The surface that the binder covered on its target, a bacterial kinase inhibitor, was made up mostly of loops, one of which presented both hydrophobic side chains and an accessible stretch of backbone. The binder was a nanobody, and its residues are numbered sequentially along the chain, as are the target's.

Target sequence: MLKEPSLKLESPEFLSGTPIPSRYTCDGKNVNPPLEISNVAPGMVSFALIMDDPDAPGGIWTHWVKWNIPPETRVIKEGEEPKGVSGKGSSESSKYDGPCPPRGHPHRYVFKLYALDIILALPEGGSRNELEEALAGHVLQETETCRALRTLIAVG

Starting nanobody: DVQLVESGGGLVQPGGSLRLSCAASGFTDSSAVMGWFRQAPGKEREFIGGIISSGDIIYYAVSVKGRFTISRDNSKNTLYLQMNSLRPEDTAVYYCAADTSYKGLSLKPADYWGQGTLVTVSS

Predicted starting complex, target first:
Amino acid sequence: MLKEPSLKLESPEFLSGTPIPSRYTCDGKNVNPPLEISNVAPGMVSFALIMDDPDAPGGIWTHWVKWNIPPETRVIKEGEEPKGVSGKGSSESSKYDGPCPPRGHPHRYVFKLYALDIILALPEGGSRNELEEALAGHVLQETETCRALRTLIAVG
Amino acid sequence: DVQLVESGGGLVQPGGSLRLSCAASGFTDSSAVMGWFRQAPGKEREFIGGIISSGDIIYYAVSVKGRFTISRDNSKNTLYLQMNSLRPEDTAVYYCAADTSYKGLSLKPADYWGQGTLVTVSS
């Protein structure tokens, strides 16, 4: 079975594996970065989007949870939440909650995008885990992009 | 024994209105998620919107928001689509769908689908 072209998620403001600009973090305006979606397979009806910090001290910290994003979506503008249903991240926020790692080691921040064959009935305010349970068996494509936030250590 | 029967399609001029109905029979669970899809000639199936038994809307496609309204009458097990301000790009076969699992509306074959009703918007 031949694989379809891979779903792609990227930002015009930074490359995968490079620091997220401070504008999108607690050190700046704390708004969502611009994102672009390409290589979308036929037959999908919605997107779901999750942003995680897998390097958080207490385990995975979830910064952004969205689903039922319209299937024609290709651009998510800076500071403009995509259309769809909002879930709650680990801070109980129903919107983008940008990186805010402690000083020291850089953390990875992973944006995960799913192209689904379902419009979910999951109510607003659902958790990351509830979303992952609801989308199981309905993922046509998935991709992720990883960012690192570097923090300069002050030398005393 | 589950059947979904769409009606109300036809030819209409741009700017006109139509109301589609979907009569459901054979359901044993009135809590089903119901909704509408459409497929224009040569295009992929497009999800229009969905509604749960409480009357809450789970989605409207951007292309139809503000022009189309989904409603349901649970006592008659009937789903409606009110289409206003119709445009030529709304020309399509419109399908009613239901999912008794209450998870959502999916393209998977296990969902119940009607046979469709044609809407043609042309001057």
């Amino acid at each position: 079975m031949l694989k379809e072209p891979s779903l792609k998620l990227e930002s015009p403001e930074f490359l995968s594996g490079t620091p997220i600009p401070s504008r999108y973090t607690c050190d700046g305006k704390n708004v969502n970065p611009p994102l672009e979606i390409s290589n979308v397979a036929p037959g999908m009806v919605s997107f779901a989007l999750i942003m995680d910090d897998p390097d958080a001290p207490g385990g995975i910290w979830t910064h952004w949870v969205k689903w039922n994003i319209p299937p024609e979506t290709r651009v998510i503008k800076e500071g403009e939440e995509p259309k769809g249903v909002s879930g709650k991240g680990s801070s109980e926020s129903s919107k983008y909650d940008g990186p805010c790692p402690p000083r020291g080691h850089p953390h990875r921040y992973v944006f995960k995008l799913y192209a689904l064959d379902i419009i979910l009935a999951l109510p607003e305010g659902g958790s990351r885990n509830e979303l992952e349970e609801a989308l199981a068996g309905h993922v046509l494509q998935e991709t992720e992009t990883c960012r690192a936030l570097r923090t300069l250590i002050a030398v005393g | 024994d589950v059947q979904l029967v769409e009606s109300g399609g036809g030819l209409v001029q741009p700017g006109g209105s139509l109301r589609l109905s979907c009569a459901a029979s054979g359901f044993t669970d009135s809590s089903a998620v119901m909704g509408w899809f459409r497929q224009a000639p040569g295009k992929e199936r497009e999800f229009i919107g969905g509604i749960i038994s409480s009357g809450d809307i789970i989605y409207y496609a951007v292309s139809v928001k503000g022009r189309f309204t989904i409603s349901r009458d649970n006592s008659k097990n009937t789903l409606y689509l009110q289409m206003n301000s119709l445009r030529p790009e709304d020309t399509a076969v419109y399908y009613c769908a239901a999912d008794t699992s209450y998870k959502g509306l999916s393209l998977k074959p296990a969902d119940y689908w009607g046979q469709g009703t044609l809407v043609t918007v042309s001057s």

All structures and binding outcomes described here were predictions, with no affinity measurements behind them. In the starting model, the binder's third complementarity-determining region (CDR3) ran alongside that loop, with Lys103, Leu105 and Leu107 forming backbone hydrogen bonds to target Ala121, Ile119 and Asp117, respectively. Binder Phe47, Ile58 and Tyr59 gathered around target Ile119. Each mutant was compared with the template, meaning the best design up to that point, initially the starting nanobody.

After Gly104 to Asp, Ser106 to Thr and Lys108 to Ile, the binder was predicted to bind far more loosely. No reliable bound structure emerged. In the template, Gly104 lay close to target Ile118 through Ala121, where a carboxylate would probably be hard to accommodate. Isoleucine also lacked a side-chain donor to replace Lys108 in bonding to the backbone of target Gly137.

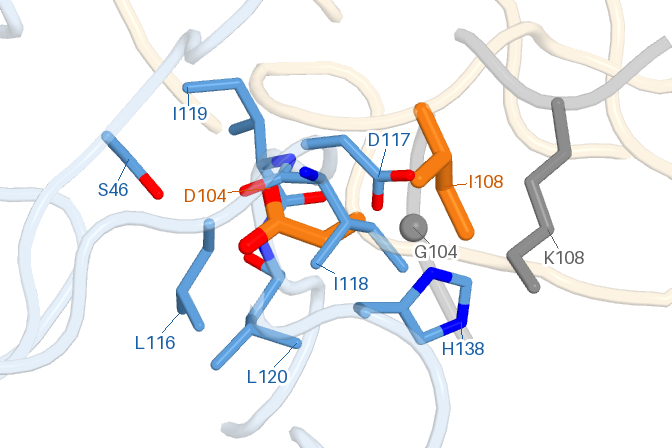
Gly104 to Asp and Lys108 to Ile on the template's pose near target Asp117 through Leu120, with old side chains gray, new ones orange and target residues blue. These views use one predicted model apiece and draw its polar contacts as dashes; the text goes by what most predictions agree on, which may be fewer bonds.

Ile58 to Pro, Leu105 to Phe and Leu107 to Ile amounted to a large downgrade in predicted binding. Ile58 had rested against target Ile119 and Ala121, while the leucines had paired with the target backbone. Proline and a β-branched isoleucine may have distorted these segments, although the mutant's placement was too uncertain to tell.

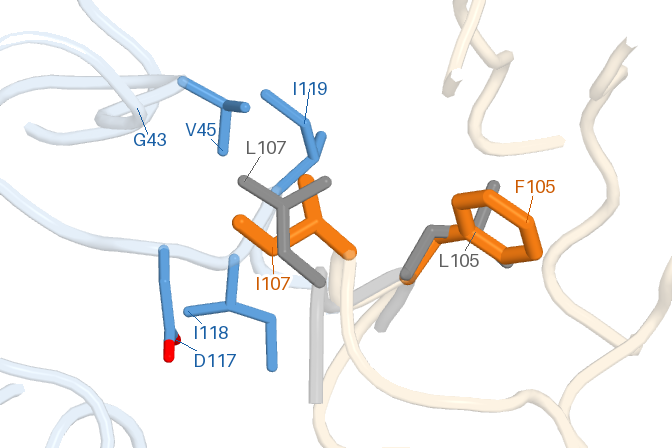
Leu107 to Ile and Leu105 to Phe beside target Val45, Asp117 and Ile119.

Had Tyr59 to Val, Lys103 to Leu and Lys108 to Ala been adopted, the target would, by prediction, have been held far more weakly. The complex could not be modelled with confidence. Shorter side chains plausibly cost both the packing of Tyr59 against target Ile119 and the hydrogen bond from Lys108 to target Gly137.

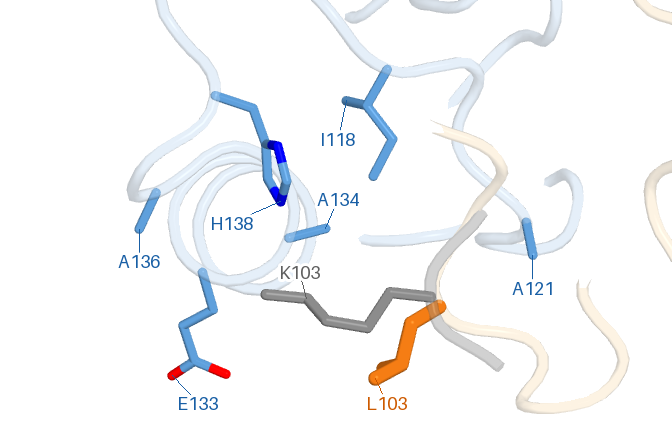
Lys103 to Leu near target Ala121, Glu133 and Ala134.

After Ile57 to Met, Tyr102 to Gly and Pro109 to Thr, the binder was expected to bind far more tightly, and this mutant became the template. Ile57 had made no lasting contact, whereas the longer, flexible methionine reached target Gly84 and Val85. The binder also shifted, bringing Tyr59 into a hydrogen bond with the backbone of target Asn68 and Ile52 onto target Ile119 in place of Ile58. Gly102 and Thr109 only grazed the target but may have let CDR3 settle differently, so the gain could not be assigned to one edit.

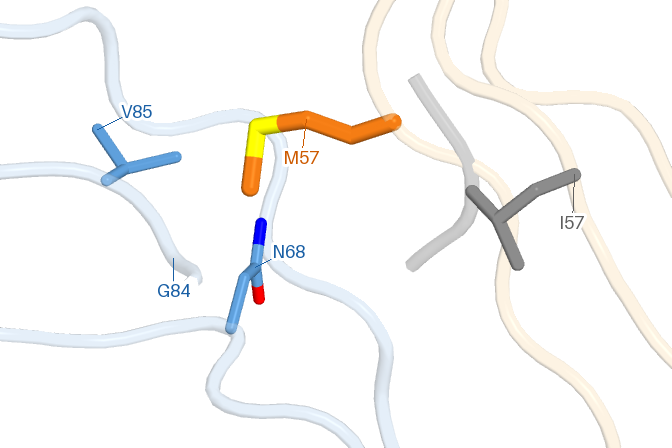
Ile57 to Met beside target Asn68, Gly84 and Val85, with the earlier binder overlaid on the new pose.

Gly50 to Leu, Ile52 to Leu and Tyr59 to Gln represented a large downgrade in computed binding. Leu50 now pressed on target Ile119, and residue 52 moved from there to target Ala121. Gln59 stayed against target Ile119 but lost the tyrosine's contacts with Asn68 and Pro70. Framework contacts with target Val45 and Glu72 also disappeared, suggesting that the added bulk had displaced the binder.

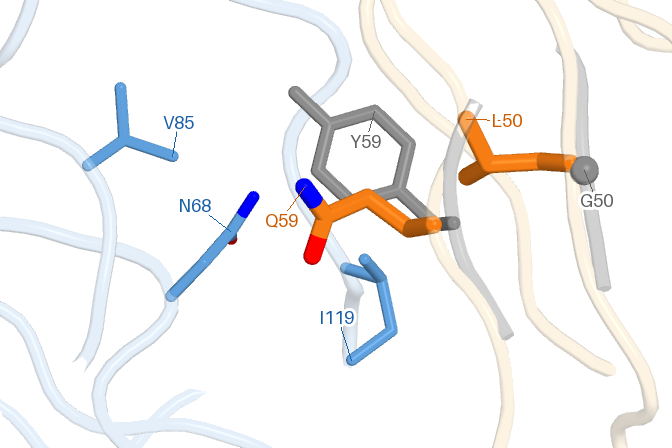
Tyr59 to Gln and Gly50 to Leu near target Asn68, Val85 and Ile119, with the earlier binder overlaid.

Adopting Val33 to Ile, Gly104 to Ser and Lys108 to Gln would have left a far weaker predicted hold on the target. No dependable pose was obtained. In this template Lys108 formed a salt bridge with target Asp117, which neutral glutamine could not retain, and the other edits enlarged residues lying just beside target Ala121.

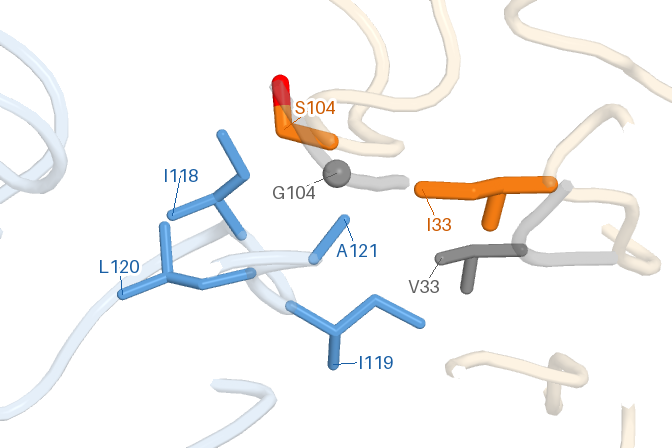
Gly104 to Ser and Val33 to Ile along target Ile118 through Ala121.

After Thr100 to Ser, Lys103 to Ile and Thr109 to Glu, modelled binding was looser. Ile103 preserved the backbone bond to target Ala121, residue 100 stayed out of contact, and Glu109 lost the threonine's light touch on the target. Elsewhere, binder Tyr59 released target Asn68, a loss that new packing by Ile58 and Tyr59 apparently did not offset.

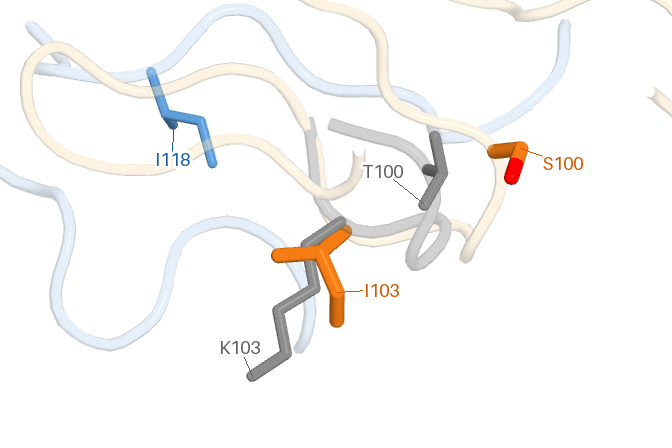
Lys103 to Ile and Thr100 to Ser, shown with target Ile118.

Ala32 to Ser, Tyr59 to Gln and Ser101 to Lys together were an upgrade to predicted binding and were carried forward. Gln59 exchanged the tyrosine's hydrogen bond to target Asn68 for one to the backbone of target Val45, and lay against Pro71 and Ile119. Residues 32 and 101 made no sustained contact, leaving the flexible amide as a plausible contributor, though it was not tested alone. Any benefit seemed to depend on context, since Gln59 had not formed this bond alongside Leu50 and Leu52.

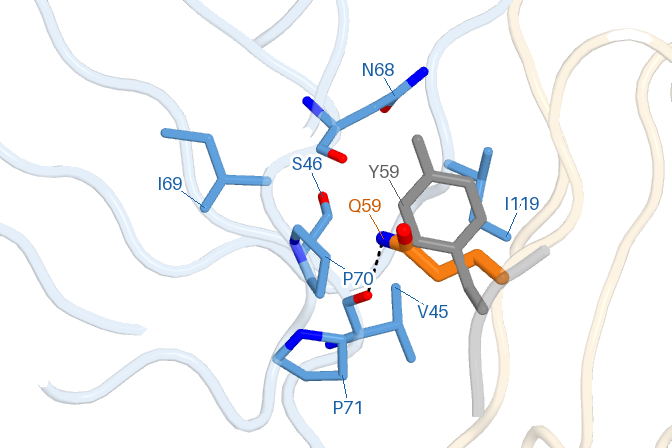
Tyr59 to Gln among target Val45, Asn68, Pro71 and Ile119.

Had Leu105 to Met, Ser106 to Gly and Thr109 to Ser been adopted, the target would have been held about as tightly in the model, so the template was retained. Met105 kept the backbone bond to target Ile119. Gly106 largely withdrew from target Ile118 while Ser109 settled against it, and these changes may have cancelled out.

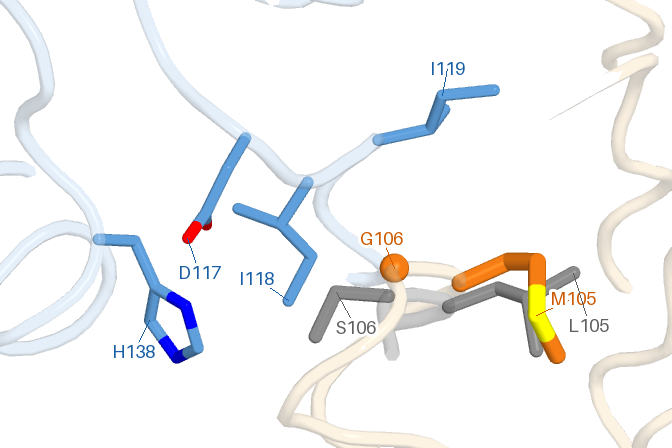
Leu105 to Met and Ser106 to Gly beside target Asp117, Ile118 and Ile119.

After Ile52 to Val, Gly55 to Leu and Lys101 to Ser, the binder was predicted to bind more tightly, and the mutant replaced the template. Where Gly55 had made no regular contact, leucine covered a nonpolar patch formed by target Val85, Ala121 and Pro123. The smaller Val52 fitted against target Ile119 and Ala121, whereas isoleucine had only brushed the surface. Residue 101 remained out of contact, so the gain probably came from CDR2 packing.

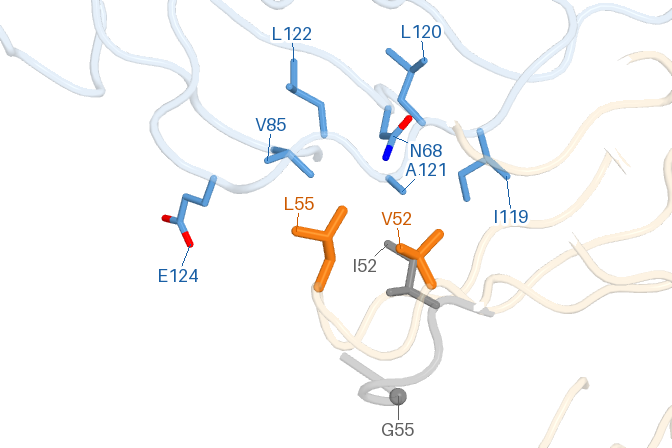
Gly55 to Leu and Ile52 to Val near target Val85, Ile119 and Ala121, with the earlier binder overlaid.

Met57 to Leu, Gln59 to Tyr and Gly104 to Ser counted as a large downgrade in expected binding. With no trustworthy pose, the cause remained uncertain. The edits put at risk the reach of Met57 across target Asn68, Gly84, Val85 and Ile119, the bond from Gln59 to target Val45, and the close approach of CDR3.

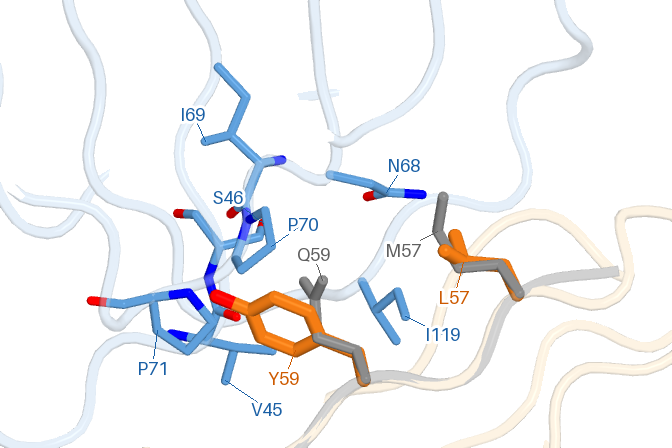
Gln59 to Tyr and Met57 to Leu on the template's pose near target Val45, Asn68 and Ile119.

With Val33 to Trp, Leu55 to Asp and Gly104 to Phe in place, the computed hold on the target was far weaker. The binder could not be positioned reliably. Aromatic rings probably overfilled the space beside target Ile119 and Ala121, while aspartate put a charge where Leu55 had covered nonpolar surface.

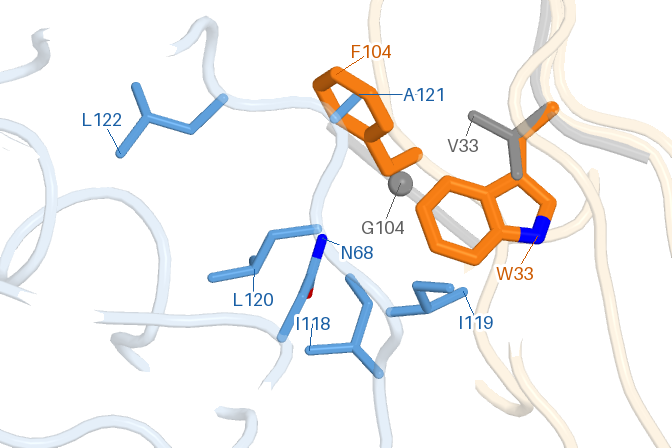
Gly104 to Phe and Val33 to Trp on the template's pose along target Ile118 through Leu122.

After Ser54 to Leu, Gln59 to Val and Thr109 to Tyr, predicted binding was much looser. Val59 retained the packing against target Pro71 and Ile119 but had no amide to bond with target Val45. Leu54 found no stable partner, and neighbouring Leu55 came away from target Ala121 and Pro123. Contact between Tyr109 and target His138 seemingly did not compensate.

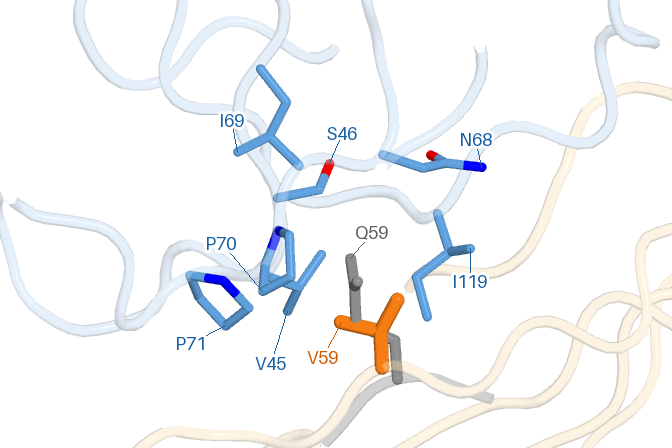
Gln59 to Val among target Val45, Pro71 and Ile119.

Gln59 to Tyr, Gly104 to Ser and Thr109 to Ser made for a large downgrade in modelled binding. Tyr59 bonded to target Asn68 instead of Val45, Ser104 pressed against target Ile118 and Leu120, and Ser109 fell out of contact. Binder Lys108 lost its salt bridge, while Leu55 and Met57 lost part of their packing, suggesting that the new contacts came at the expense of the wider fit.

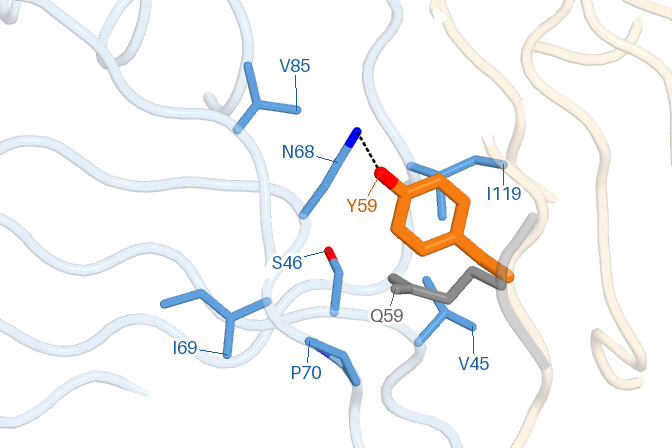
Gln59 to Tyr near target Val45, Asn68 and Ile119.

Had Val33 to Tyr, Leu105 to Ile and Ser106 to Phe been adopted, the predicted grip on the target would have been far weaker. No convincing complex was obtained. In the template, Val33 sat just short of target Ile119 and Ala121, and the small Ser106 already lay against target Ile118, so neither site probably had room for a ring. Branching close to the main chain at residue 105 may also have strained its backbone bond to target Ile119.

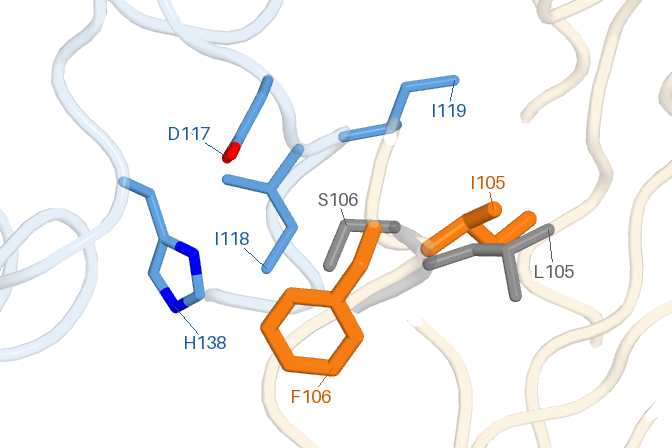
Ser106 to Phe and Leu105 to Ile near target Asp117, Ile118, Ile119 and His138.

After Leu105 to Tyr, Ser106 to Ile and Lys108 to Gln, the binder was expected to bind far more loosely. Its position on the target was left unresolved, so only the old contacts offered an explanation. Glutamine removed the charge with which Lys108 had paired with target Asp117. The bulkier residues at 105 and 106 may in addition have pushed CDR3 away from target Ile118 and Ile119.

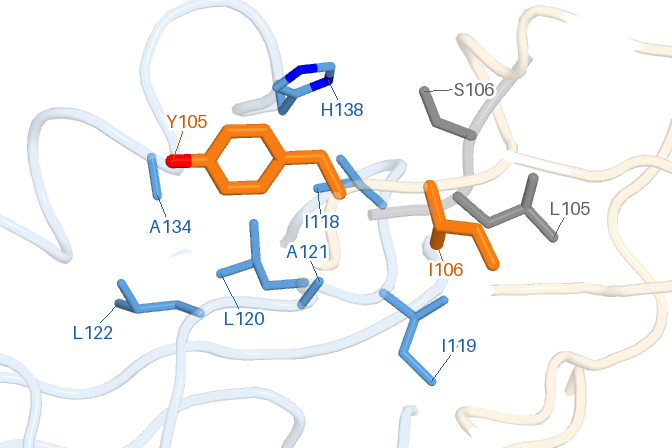
Leu105 to Tyr and Ser106 to Ile on the template's pose near target Ile118, Ile119 and His138.

Val52 to Ile, Gln59 to Tyr and Gly104 to Ser were a large downgrade in computed binding. Ile52 kept the valine's contacts, but Tyr59 again traded target Val45 for Asn68, against which binder Met57 no longer packed. Ser104 again met target Ile118 and Leu120, a contact that may have reflected crowding more than useful packing.

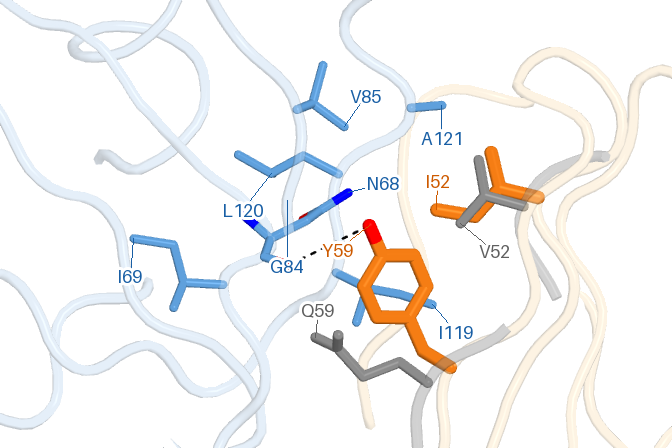
Gln59 to Tyr and Val52 to Ile near target Asn68, Ile119 and Ala121.

Had Leu55 to Lys, Leu105 to Gln and Ser106 to His been adopted, the target would have been held far more weakly, according to the prediction. The model settled on no credible arrangement. Lysine, like aspartate before it, brought a charge to the position that had covered target Val85, Ala121 and Pro123, a patch unlikely to suit either sign. Histidine may also have been too large for the serine's place against target Ile118.

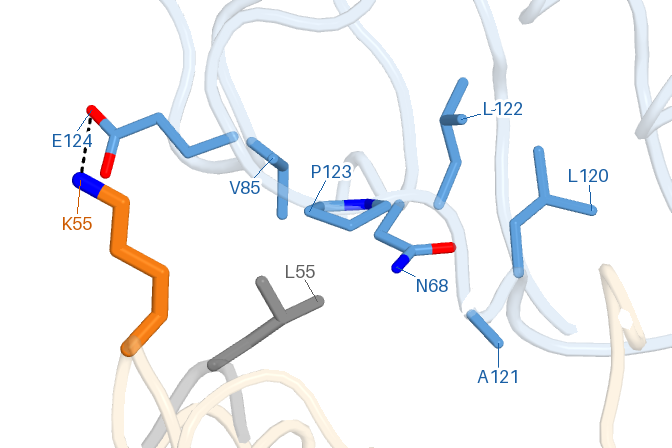
Leu55 to Lys near target Val85, Ala121 and Pro123.

The best design overall was the template established by Ile52 to Val, Gly55 to Leu and Lys101 to Ser. It differed from the starting nanobody in carrying Ser32, Val52, Leu55, Met57, Gln59, Gly102 and Thr109, residue 101 having returned to serine. Its predicted binding was far stronger than at the start, and its interface was modelled with confidence.

Final nanobody: DVQLVESGGGLVQPGGSLRLSCAASGFTDSSSVMGWFRQAPGKEREFIGGIVSSLDMIQYAVSVKGRFTISRDNSKNTLYLQMNSLRPEDTAVYYCAADTSGKGLSLKTADYWGQGTLVTVSS

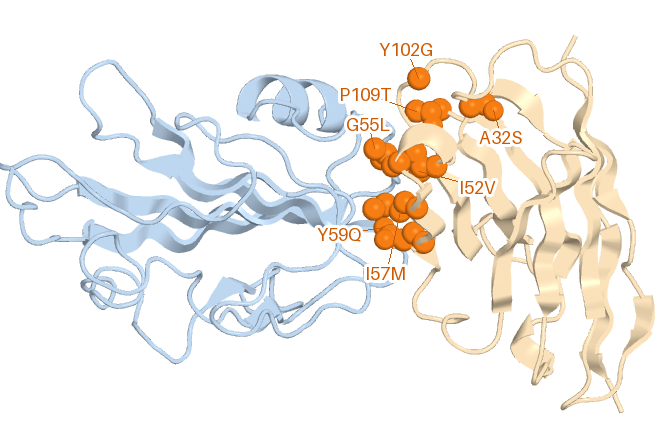
The final complex, with the target pale blue, the binder pale orange and the side chains that differ from the start as orange spheres.

Because edits always came in groups, the preferences at single positions remained inferences. In CDR3, the predictions favored a segment paired closely with the target backbone, with residues 103 and 105 bonded to target Ala121 and Ile119, and a lysine at 108 to engage target Asp117, Gly137 and His138. That pairing appeared to need glycine at 104 and a small residue at 106, while 105 accepted leucine or methionine. Every mutant that replaced Gly104 or Lys108, or enlarged Val33 or Ser106, was predicted to bind far more weakly.

In CDR2, the predictions favored nonpolar side chains of moderate size: valine at 52 against target Ile119 and Ala121, leucine at 55 over target Val85, Ala121 and Pro123, and methionine at 57 reaching target Gly84 and Val85. Glutamine at 59 added a hydrogen bond to the backbone of target Val45. The framework completed the interface, with Phe47 on target Val45 and Ile119, and Val62 and Lys65 at target Glu72. The changes that the predictions argued against were a charge at 55, loss of the amide at 59 or of the lysine at 108, and added bulk where the binder already lay close to the target's loop from Ile118 to Ala121.